# Mutating a nanobody against a bacterial nucleotidyl transferase domain protein

The target is a bacterial polymerase nucleotidyl transferase domain-containing protein.

Target sequence: MSIMSDMFKKAVLQKLQEHREALRQVYGVQSLILFGSVARSTANPTSNVDLFVTFAEPATFDQYMNLKFHLEDLLQCSVDLVTKGAVRPHIMPKIEREGVHAA

Starting nanobody, numbered sequentially along the chain: QVQLQESGGGLVQAGGSLRLSCKASGIILSIYSVTWYRQAPGKERELVALIVSRRPPITVDSVKGRFTISRDNVQNTVYLEMNNLKPEDTAVYYCNADIVRRGERYWGQGTQVTVSS

In silico complex, binder last:
């Protein structure tokens, strides 16, 4: 754990929060929750950014993939984008316990 | 030394057009996420348009069809072309360039756009 990991977490959250309206309007994002090593401030420079997404309407495959690629370009990191319909039951408690509302 | 310089603002009548420029020095803008924000008096700063890497540009609904963001890599400049301007578009417009992973974040000083009714 380092000050750099905490600074990265804050930068990710700030960027996603600033882009909340664009994410909602273009990709139909209702909410984004940051979890995993970035949320815990234990990430290293090669860590993926783990995001749990809820869409306002059921998302198509193309919509999901376009959002994932957009987030990867926006953050310039690999993004693991988890949807409500694809999340395994044991992952939900982890998201609830450590998740930080990003957008 | 990194600088972003916005220009192209001014006073224009409703229905008019302006083209804002965000020229960078000290960085190569094409590798940055570039976003135009605006802030009207007494309001929170809001995102207007962005261009990320090679992806299609994005504009928010309130300006969709009226504003276009584009990039000129030779001039190291990002533009915001604003058409059919309305009084509610009156604000200071800011250019932002960042790379979140690298902790790099740069802002211009802003350019005033005033749309008279």
């Amino acid at each position: 754990m380092s000050i750099m990991s905490d600074m990265f977490k804050k930068a990710v959250l700030q960027k996603l929060q600033e882009h909340r309206e664009a994410l909602r309007q273009v990709y139909g994002v209702q909410s984004l929750i940051l979890f995993g090593s970035v949320a815990r401030s234990t990430a290293n420079p090669t860590s993926n950014v783990d995001l749990f997404v809820t869409f306002a309407e059921p998302a198509t495959f193309d919509q999901y993939m376009n959002l994932k690629f957009h987030l990867e370009d926006l953050l310039q990191c690999s993004v693991d984008l988890v949807t409500k319909g694809a999340v395994r039951p044991h992952i939900m408690p982890k998201i609830e316990r450590e998740g930080v509302h990003a957008a | 030394q990194v600088q972003l310089q916005e220009s192209g603002g001014g006073l224009v009548q409703a229905g008019g057009s302006l083209r804002l420029s965000c020229k960078a020095s000290g960085i190569i803008l094409s590798i940055y996420s570039v976003t135009w924000y605006r802030q009207a008096p007494g309001k929170e700063r809001e995102l207007v348009a962005l261009i990320v890497s090679r992806r299609p540009p994005i504009t928010v609904d309130s300006v969709k069809g009226r504003f276009t963001i584009s990039r000129d890599n030779v001039q190291n400049t990002v533009y915001l072309e604003m058409n059919n301007l309305k009084p509610e578009d009156t604000a200071v417009y800011y250019c932002n360039a960042d790379i979140v992973r690298r902790g790099e974040r740069y802002w211009g000083q802003g350019t005033q756009v005033t749309v008279s009714s």

All structures and outcomes here are model predictions, so experiments might show different effects on binding.

## Round 1: D98N + I99S

What happens when two neighbors in the binder's CDR3 become neutral and polar?

Result: Predicted affinity is far lower, and the starting design stays.

Originally, binder D98 forms a salt bridge with target K15, and binder I99 rests against target Q76. The variant gives up both the charge and a hydrophobic side chain, and it cannot be placed reliably on the target. Either mutation could be responsible.

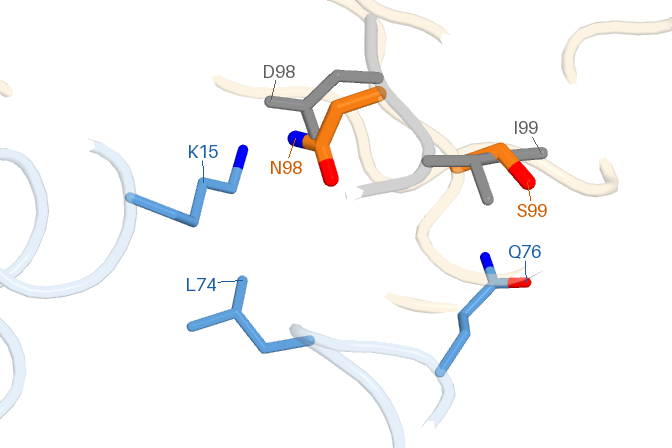
D98N + I99S laid onto the earlier pose near target K15, L74 and Q76, with old side chains gray, new ones orange and target residues blue. Throughout, dashed lines are the polar contacts of just the one model drawn; the text goes by what most predictions agree on, which may be fewer bonds.

## Round 2: D98S

How does the binder fare with only position 98 changed, to serine?

Result: It ranks far lower, again leaving the starting design ahead.

No dependable binding pose emerges. Serine is short and uncharged, so it cannot reproduce the salt bridge to target K15. With the mutation isolated, that charge pair looks like an anchor of the interface.

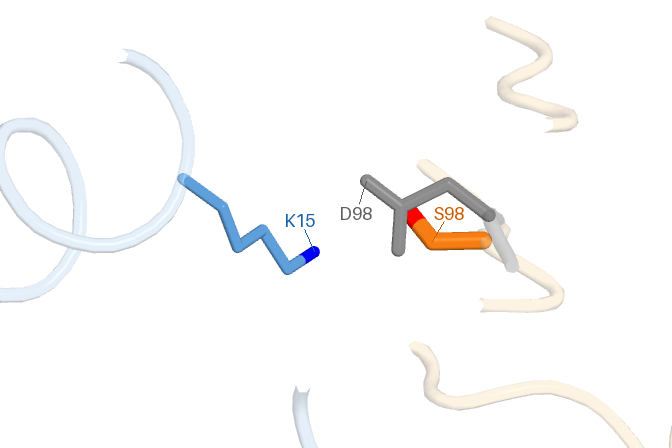
D98S laid onto the earlier pose beside target K15.

## Round 3: I31K + R55T + T59F

What comes of one mutation in CDR1 and two in CDR2?

Result: The variant is expected to be a stronger binder and becomes the best design so far.

Binder R55 had a salt bridge to target D73 and a hydrogen bond to the target's F69 backbone. The shorter T55 lies against target F69 and H70 and hydrogen-bonds to D73, which binder S53 now does too. Binder K31 loses the backbone bond I31 made to target Q76, while position 59 only grazes target V26 before and after. A closer CDR2 fit may explain the gain, though no mutation is isolated.

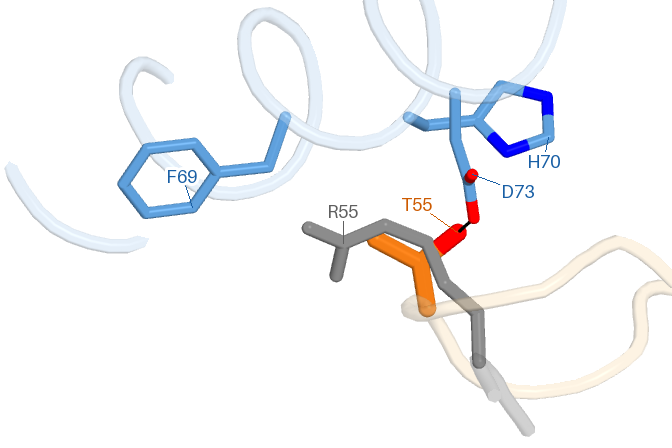
R55T with target F69, H70 and D73.

## Round 4: T35W

Is there room for tryptophan at this CDR1 position?

Result: T35W is predicted to destabilize the complex greatly and is dropped.

Binder T35 only brushes target K15 and H19, whereas tryptophan presses against both and reaches L74. Meanwhile, binder L47 loses target H19, L50 loses target L74, and S53 loses its backbone bond to target D73. The large ring probably makes its contacts at its neighbors' expense.

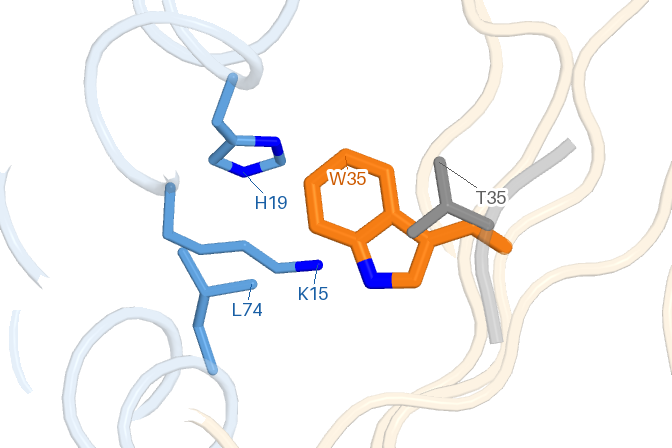
T35W among target K15, H19 and L74.

## Round 5: R54E + T55I + V100N

How does a charge reversal fare alongside two swaps of polarity?

Result: Predicted affinity falls far below that of the best design so far, which is kept.

The variant has no trustworthy pose. Binder V100 normally nestles among target A11, V12, K15 and L75, a largely hydrophobic patch ill suited to asparagine. In the binder's CDR2, E54 would bring negative charge near target D73, and I55 lacks the hydroxyl that bonds to it. Any of these could hurt.

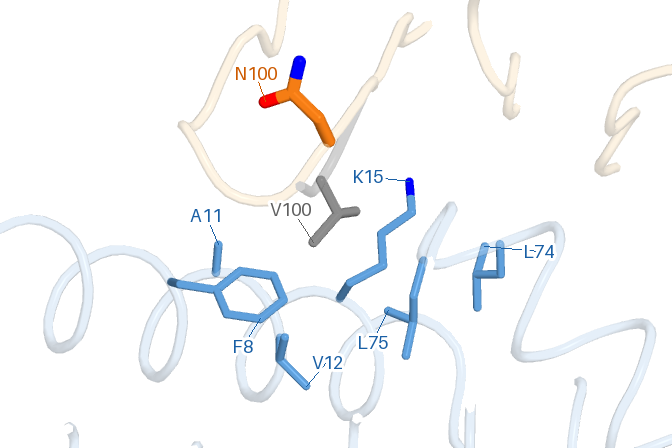
V100N laid onto the earlier pose among target F8, A11, V12, K15, L74 and L75.

## Round 6: R54H + R105Y

What if two binder arginines become aromatic residues?

Result: The pair ranks lower and is not kept.

Binder H54 retains the backbone bond to target D73, though S53 loses a hydrogen bond there. Binder Y105 touches target A11 but gives up the salt bridge R105 made with target E18, a plausible source of the decline.

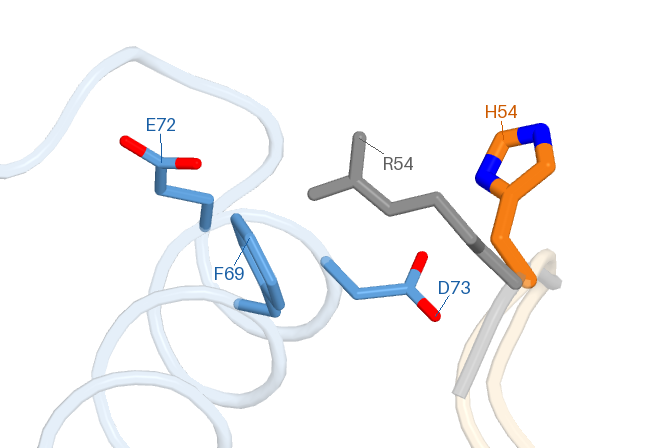
R54H near target F69, E72 and D73.

## Round 7: I99N

What does asparagine alone do at CDR3 position 99?

Result: I99N is expected to enhance affinity and is carried forward.

Both old and new side chains lie against target Q76, a polar neighbor that may suit an amide. Elsewhere, binder S33 gains a hydrogen bond to target K15 and contact with L74, and binder T35 meets target H19, while S53 and T55 lose bonds to target D73. The gain belongs to this mutation, but these mixed shifts do not clearly explain it.

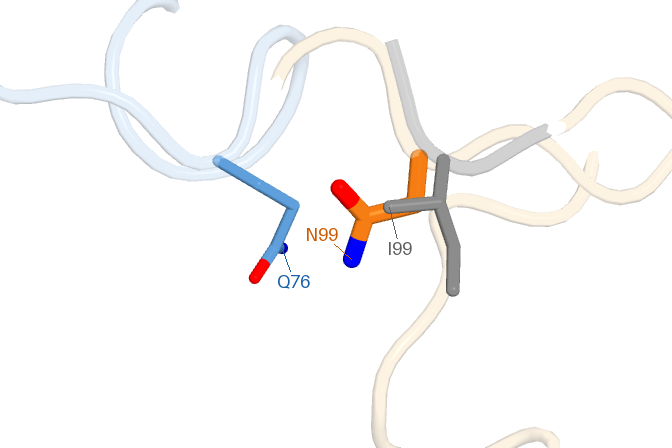
I99N beside target Q76.

## Round 8: R54Y + R102L

What follows from replacing an arginine each in CDR2 and CDR3?

Result: Predicted affinity is higher, making this the best design so far.

In the preceding design, binder R54 forms salt bridges with target E72 and D73. Tyrosine gives these up but stays against D73 and gains a hydrogen bond to its backbone. Binder S53 recovers its bonds to target D73, and V52 meets target L74. Binder position 102 has no lasting contact either way. The richer bonding around D73 may help, though R102L could contribute indirectly.

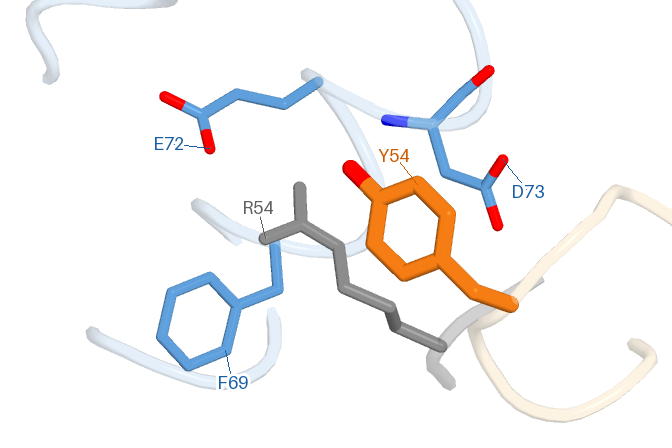
R54Y with target F69, E72 and D73.

## Round 9: T35V + I58W

How does a similar-sized swap in CDR1 combine with a larger residue in CDR2?

Result: The variant ranks about level with the best design so far, which stays.

Binder V35, like threonine, only skims target K15 and H19. Binder W58 trades isoleucine's contacts with target V26, Y27 and H70 for one with A22, which binder L47 no longer reaches. The contacts are rearranged with no evident net benefit.

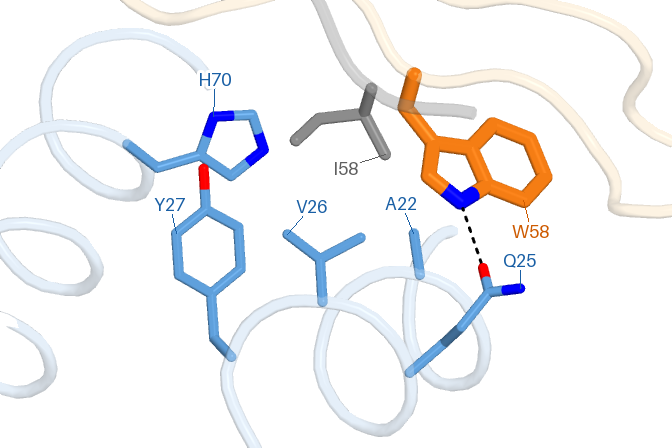
I58W near target A22, Q25, V26, Y27 and H70.

## Round 10: L50F + Y54F + R105G

What is the effect of two CDR2 phenylalanines and a CDR3 glycine?

Result: This is expected to be a much weaker binder and is set aside.

Binder F50 keeps leucine's contacts with target H19 and L74 and adds H70, but binder L47 loses target A22. Without tyrosine's hydroxyl, binder F54 drops the bond to target D73's backbone, and G105 cannot pair with target E18. Crowding and lost polar contacts may both count.

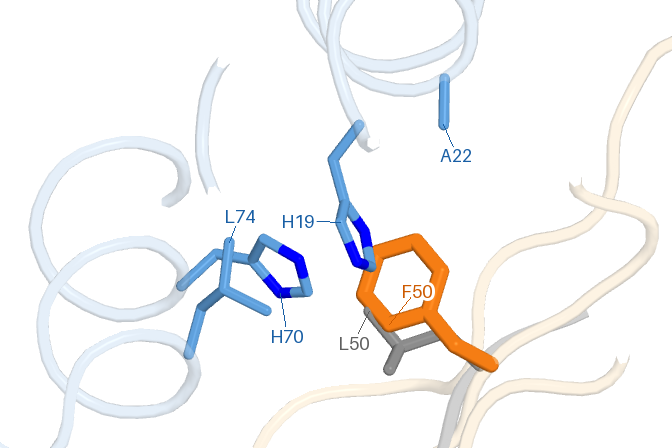
L50F among target H19, A22, H70 and L74.

## Round 11: S53V + R105V

Does valine suit these CDR2 and CDR3 positions?

Result: The two mutations are expected to reduce affinity, so neither is kept.

Binder V53 holds its backbone bond to target D73 but has no hydroxyl to offer, and V105 loses the salt bridge to target E18. Binder N99 and V100 also lose contacts with target Q76. Valine seems a poor partner for either acidic residue.

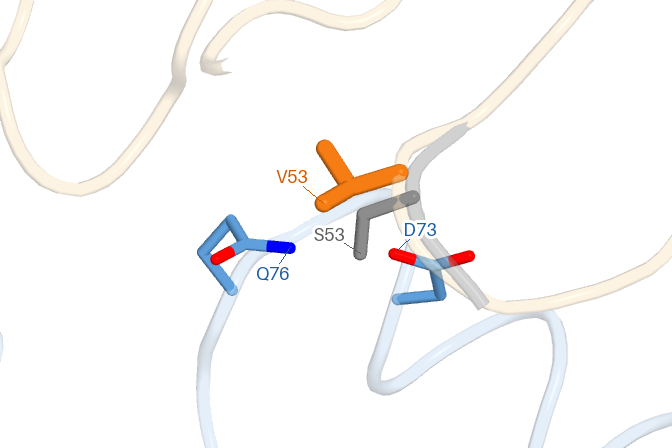
S53V with target D73 and Q76.

## Round 12: Y32M + L50F + S53T

How does L50F fare with different companions in CDR1 and CDR2?

Result: The combination ranks far lower and is discarded.

Binder T53 preserves serine's bonds to target D73, while M32 loses tyrosine's faint contact with target Q76. As in round 10, binder F50 reaches target H70, L47 loses target A22, and V100 loses its backbone bond to target Q76. The repetition suggests that the ring disturbs the fit, although it is never tested alone.

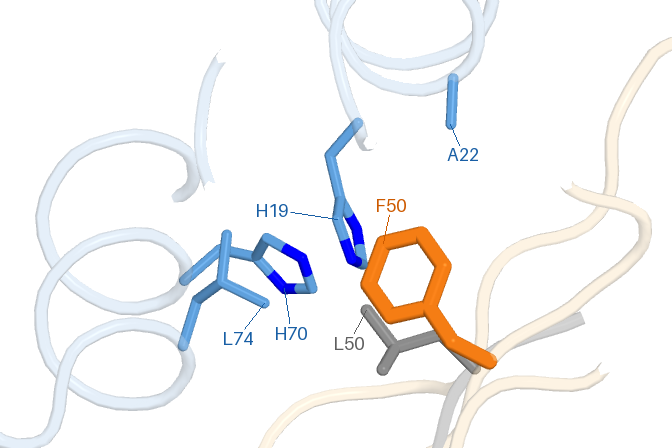
L50F with target H19, A22, H70 and L74.

## Round 13: K31H + R105N

What happens when a CDR1 lysine and a CDR3 arginine are replaced?

Result: Predicted affinity is lower, and the round 8 design remains ahead.

Binder H31 gains a backbone bond to target Q76, which lysine only grazed. N99 also bonds to that target residue, while V100 stops doing so. Binder N105 leaves target E18 without its salt bridge, a loss shared with rounds 6, 10 and 11.

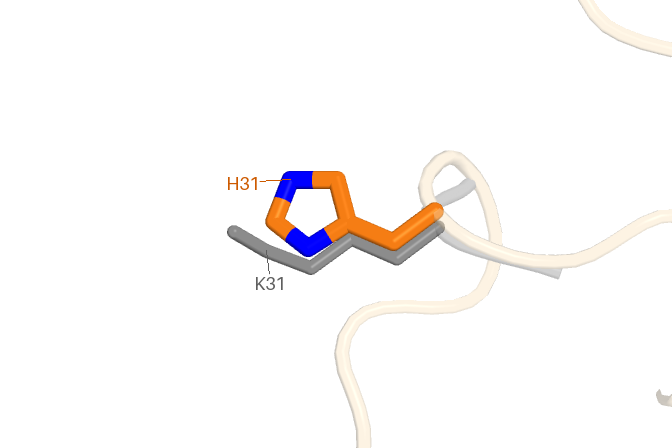
K31H, with no target residue close enough to be drawn.

## Round 14: S33F + S53G + R101D

What does one mutation in each CDR do?

Result: The set is predicted to destabilize the complex severely and is not adopted.

No reliable pose is found. The binder loses the hydroxyls with which S33 bonds to target K15 and S53 to target D73. It also swaps R101, which lies along target Q76 and C77, for a short acid. Their separate effects are unknown.

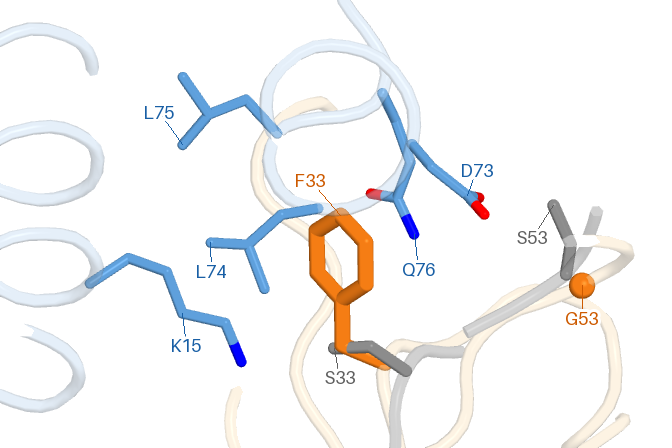
S33F + S53G laid onto the earlier pose near target K15, D73, L74, L75 and Q76.

## Round 15: Y32L + T55G + N96L

How do leucines in CDR1 and CDR3 fare with a glycine in CDR2?

Result: The variant ranks far below the best design so far, which stands.

Binder G55 keeps only a backbone bond to target D73, losing threonine's side-chain bond and its fit against F69 and H70. Binder L32 slips away from target Q76, position 96 shifts its light touch from target K15 to E18, and S33 loses its bond to target K15. Removing the side chain at 55 is the most visible cost, but it is not isolated.

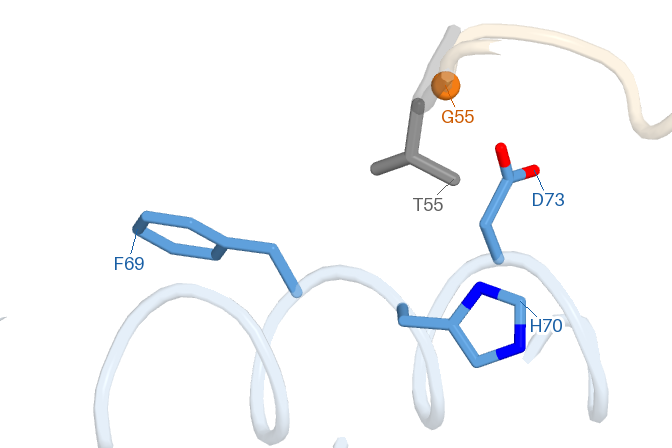
T55G beside target F69, H70 and D73.

## Round 16: S33H + T55I + V100L

Can the three CDRs each take a larger residue?

Result: A much weaker binder is expected, and the mutations are dropped.

The variant's placement is uncertain. Binder H33 may be too large to mimic serine's bond to target K15, and I55 cannot make threonine's side-chain bond to target D73. Binder L100 stays hydrophobic but may overfill the space between target A11, V12 and L75.

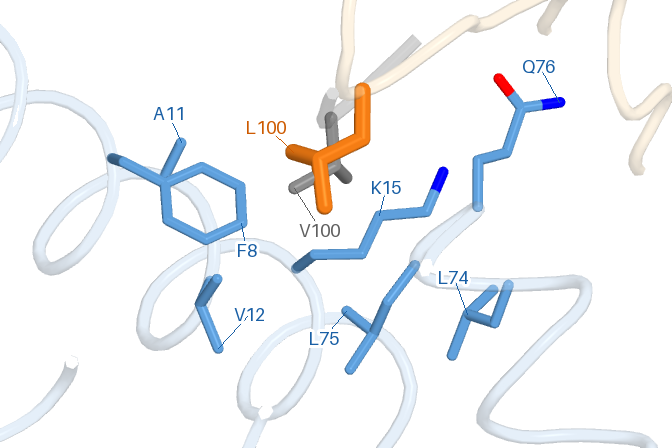
V100L among target F8, A11, V12, K15, L74, L75 and Q76.

## Round 17: V52N + I58W + D98Y

What if I58W is joined by mutations in CDR2 and CDR3?

Result: Predicted affinity drops sharply, so the best design so far is unchanged.

No convincing pose is available. Binder Y98 removes the charge that pairs with target K15, and N52 puts a polar group where valine met target L74. Since I58W is tolerated in round 9 and D98S alone is very costly, D98Y is a leading suspect.

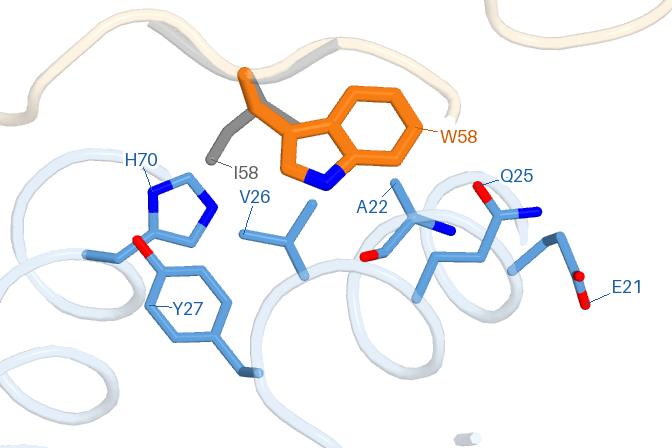
I58W laid onto the earlier pose near target A22, V26, Y27 and H70.

## Round 18: Y32S + N99T

Do small hydroxyl-bearing residues suit these CDR1 and CDR3 positions?

Result: They are expected to reduce affinity greatly and are not kept.

Binder S32 grazes target Q76 much as tyrosine does, but T99 loses asparagine's contact with it. Binder V100 loses its backbone bond to target Q76 and, with R101, now meets target F8. CDR3 appears to shift, and either mutation might cause that.

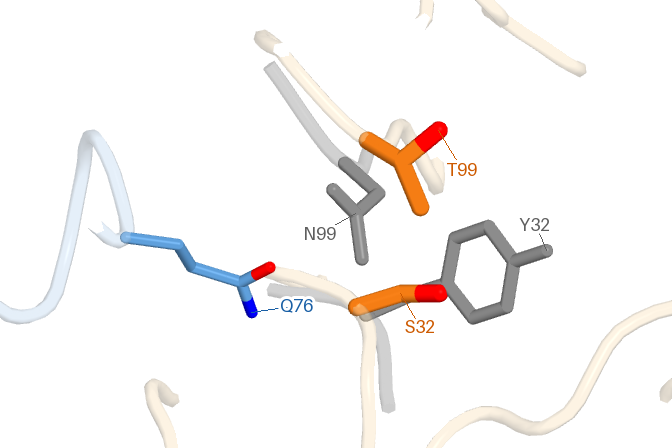
Y32S + N99T near target Q76.

## Round 19: S33N + T55I + R105T

How does T55I fare with polar substitutions in CDR1 and CDR3?

Result: The variant ranks far lower and is left behind.

Its pose cannot be established. The mutations replace the binder side chains that bond to target K15 (S33), D73 (T55) and E18 (R105). Every variant carrying T55I has this outcome, though always alongside other mutations.

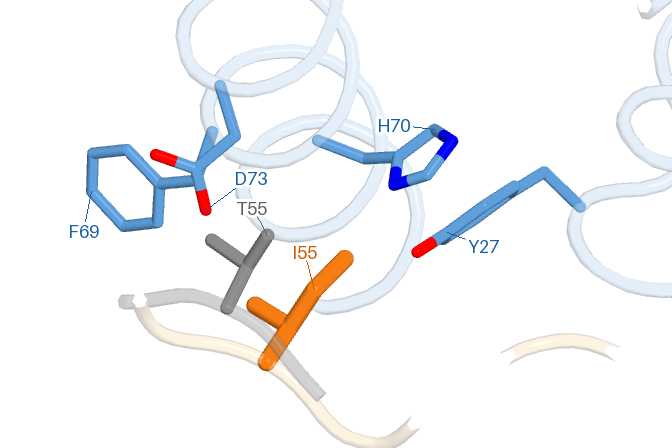
T55I near target Y27, F69, H70 and D73.

## The final design

The best design overall comes from round 8 and carries I31K + R54Y + R55T + T59F + I99N + R102L. It ranks far higher than the start, and its interface is predicted with confidence.

Final sequence: QVQLQESGGGLVQAGGSLRLSCKASGIILSKYSVTWYRQAPGKERELVALIVSYTPPIFVDSVKGRFTISRDNVQNTVYLEMNNLKPEDTAVYYCNADNVRLGERYWGQGTQVTVSS

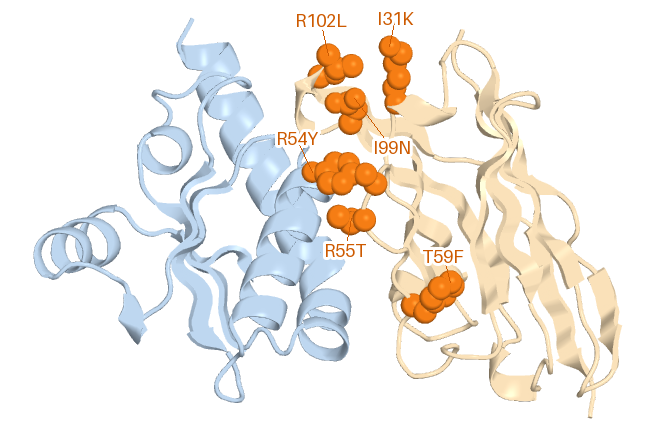
The final complex, with the target pale blue, the binder pale orange and side chains that differ from the start as orange spheres.

## What this target wants

The predictions favor complementary charges in CDR3: aspartate at binder position 98 for target K15, and arginine at 105 for target E18. D98 has the firmer evidence, since R105 is only ever replaced together with other residues.

They also favor hydroxyl-bearing side chains, with binder S53, Y54 and T55 gathered around target D73 and the small S33 bonding to target K15. Beside target Q76, asparagine at binder position 99 is preferred to isoleucine, with R101 lying alongside.

Modest hydrophobic residues complete the modelled interface. Binder V100 sits among target A11, V12 and L75, and binder L47, L50 and V52 cover target H19, A22 and L74. Binder I58 meets target V26 and Y27, though tryptophan can be tolerated there.

The predictions argue most directly against removing the charge at binder position 98 or putting tryptophan at 35. Combined mutations also caution against phenylalanine at 50, isoleucine or glycine at 55, and replacing Y32, S33 or V100. Against this target, a bulkier side chain that makes extra contacts need not rank higher.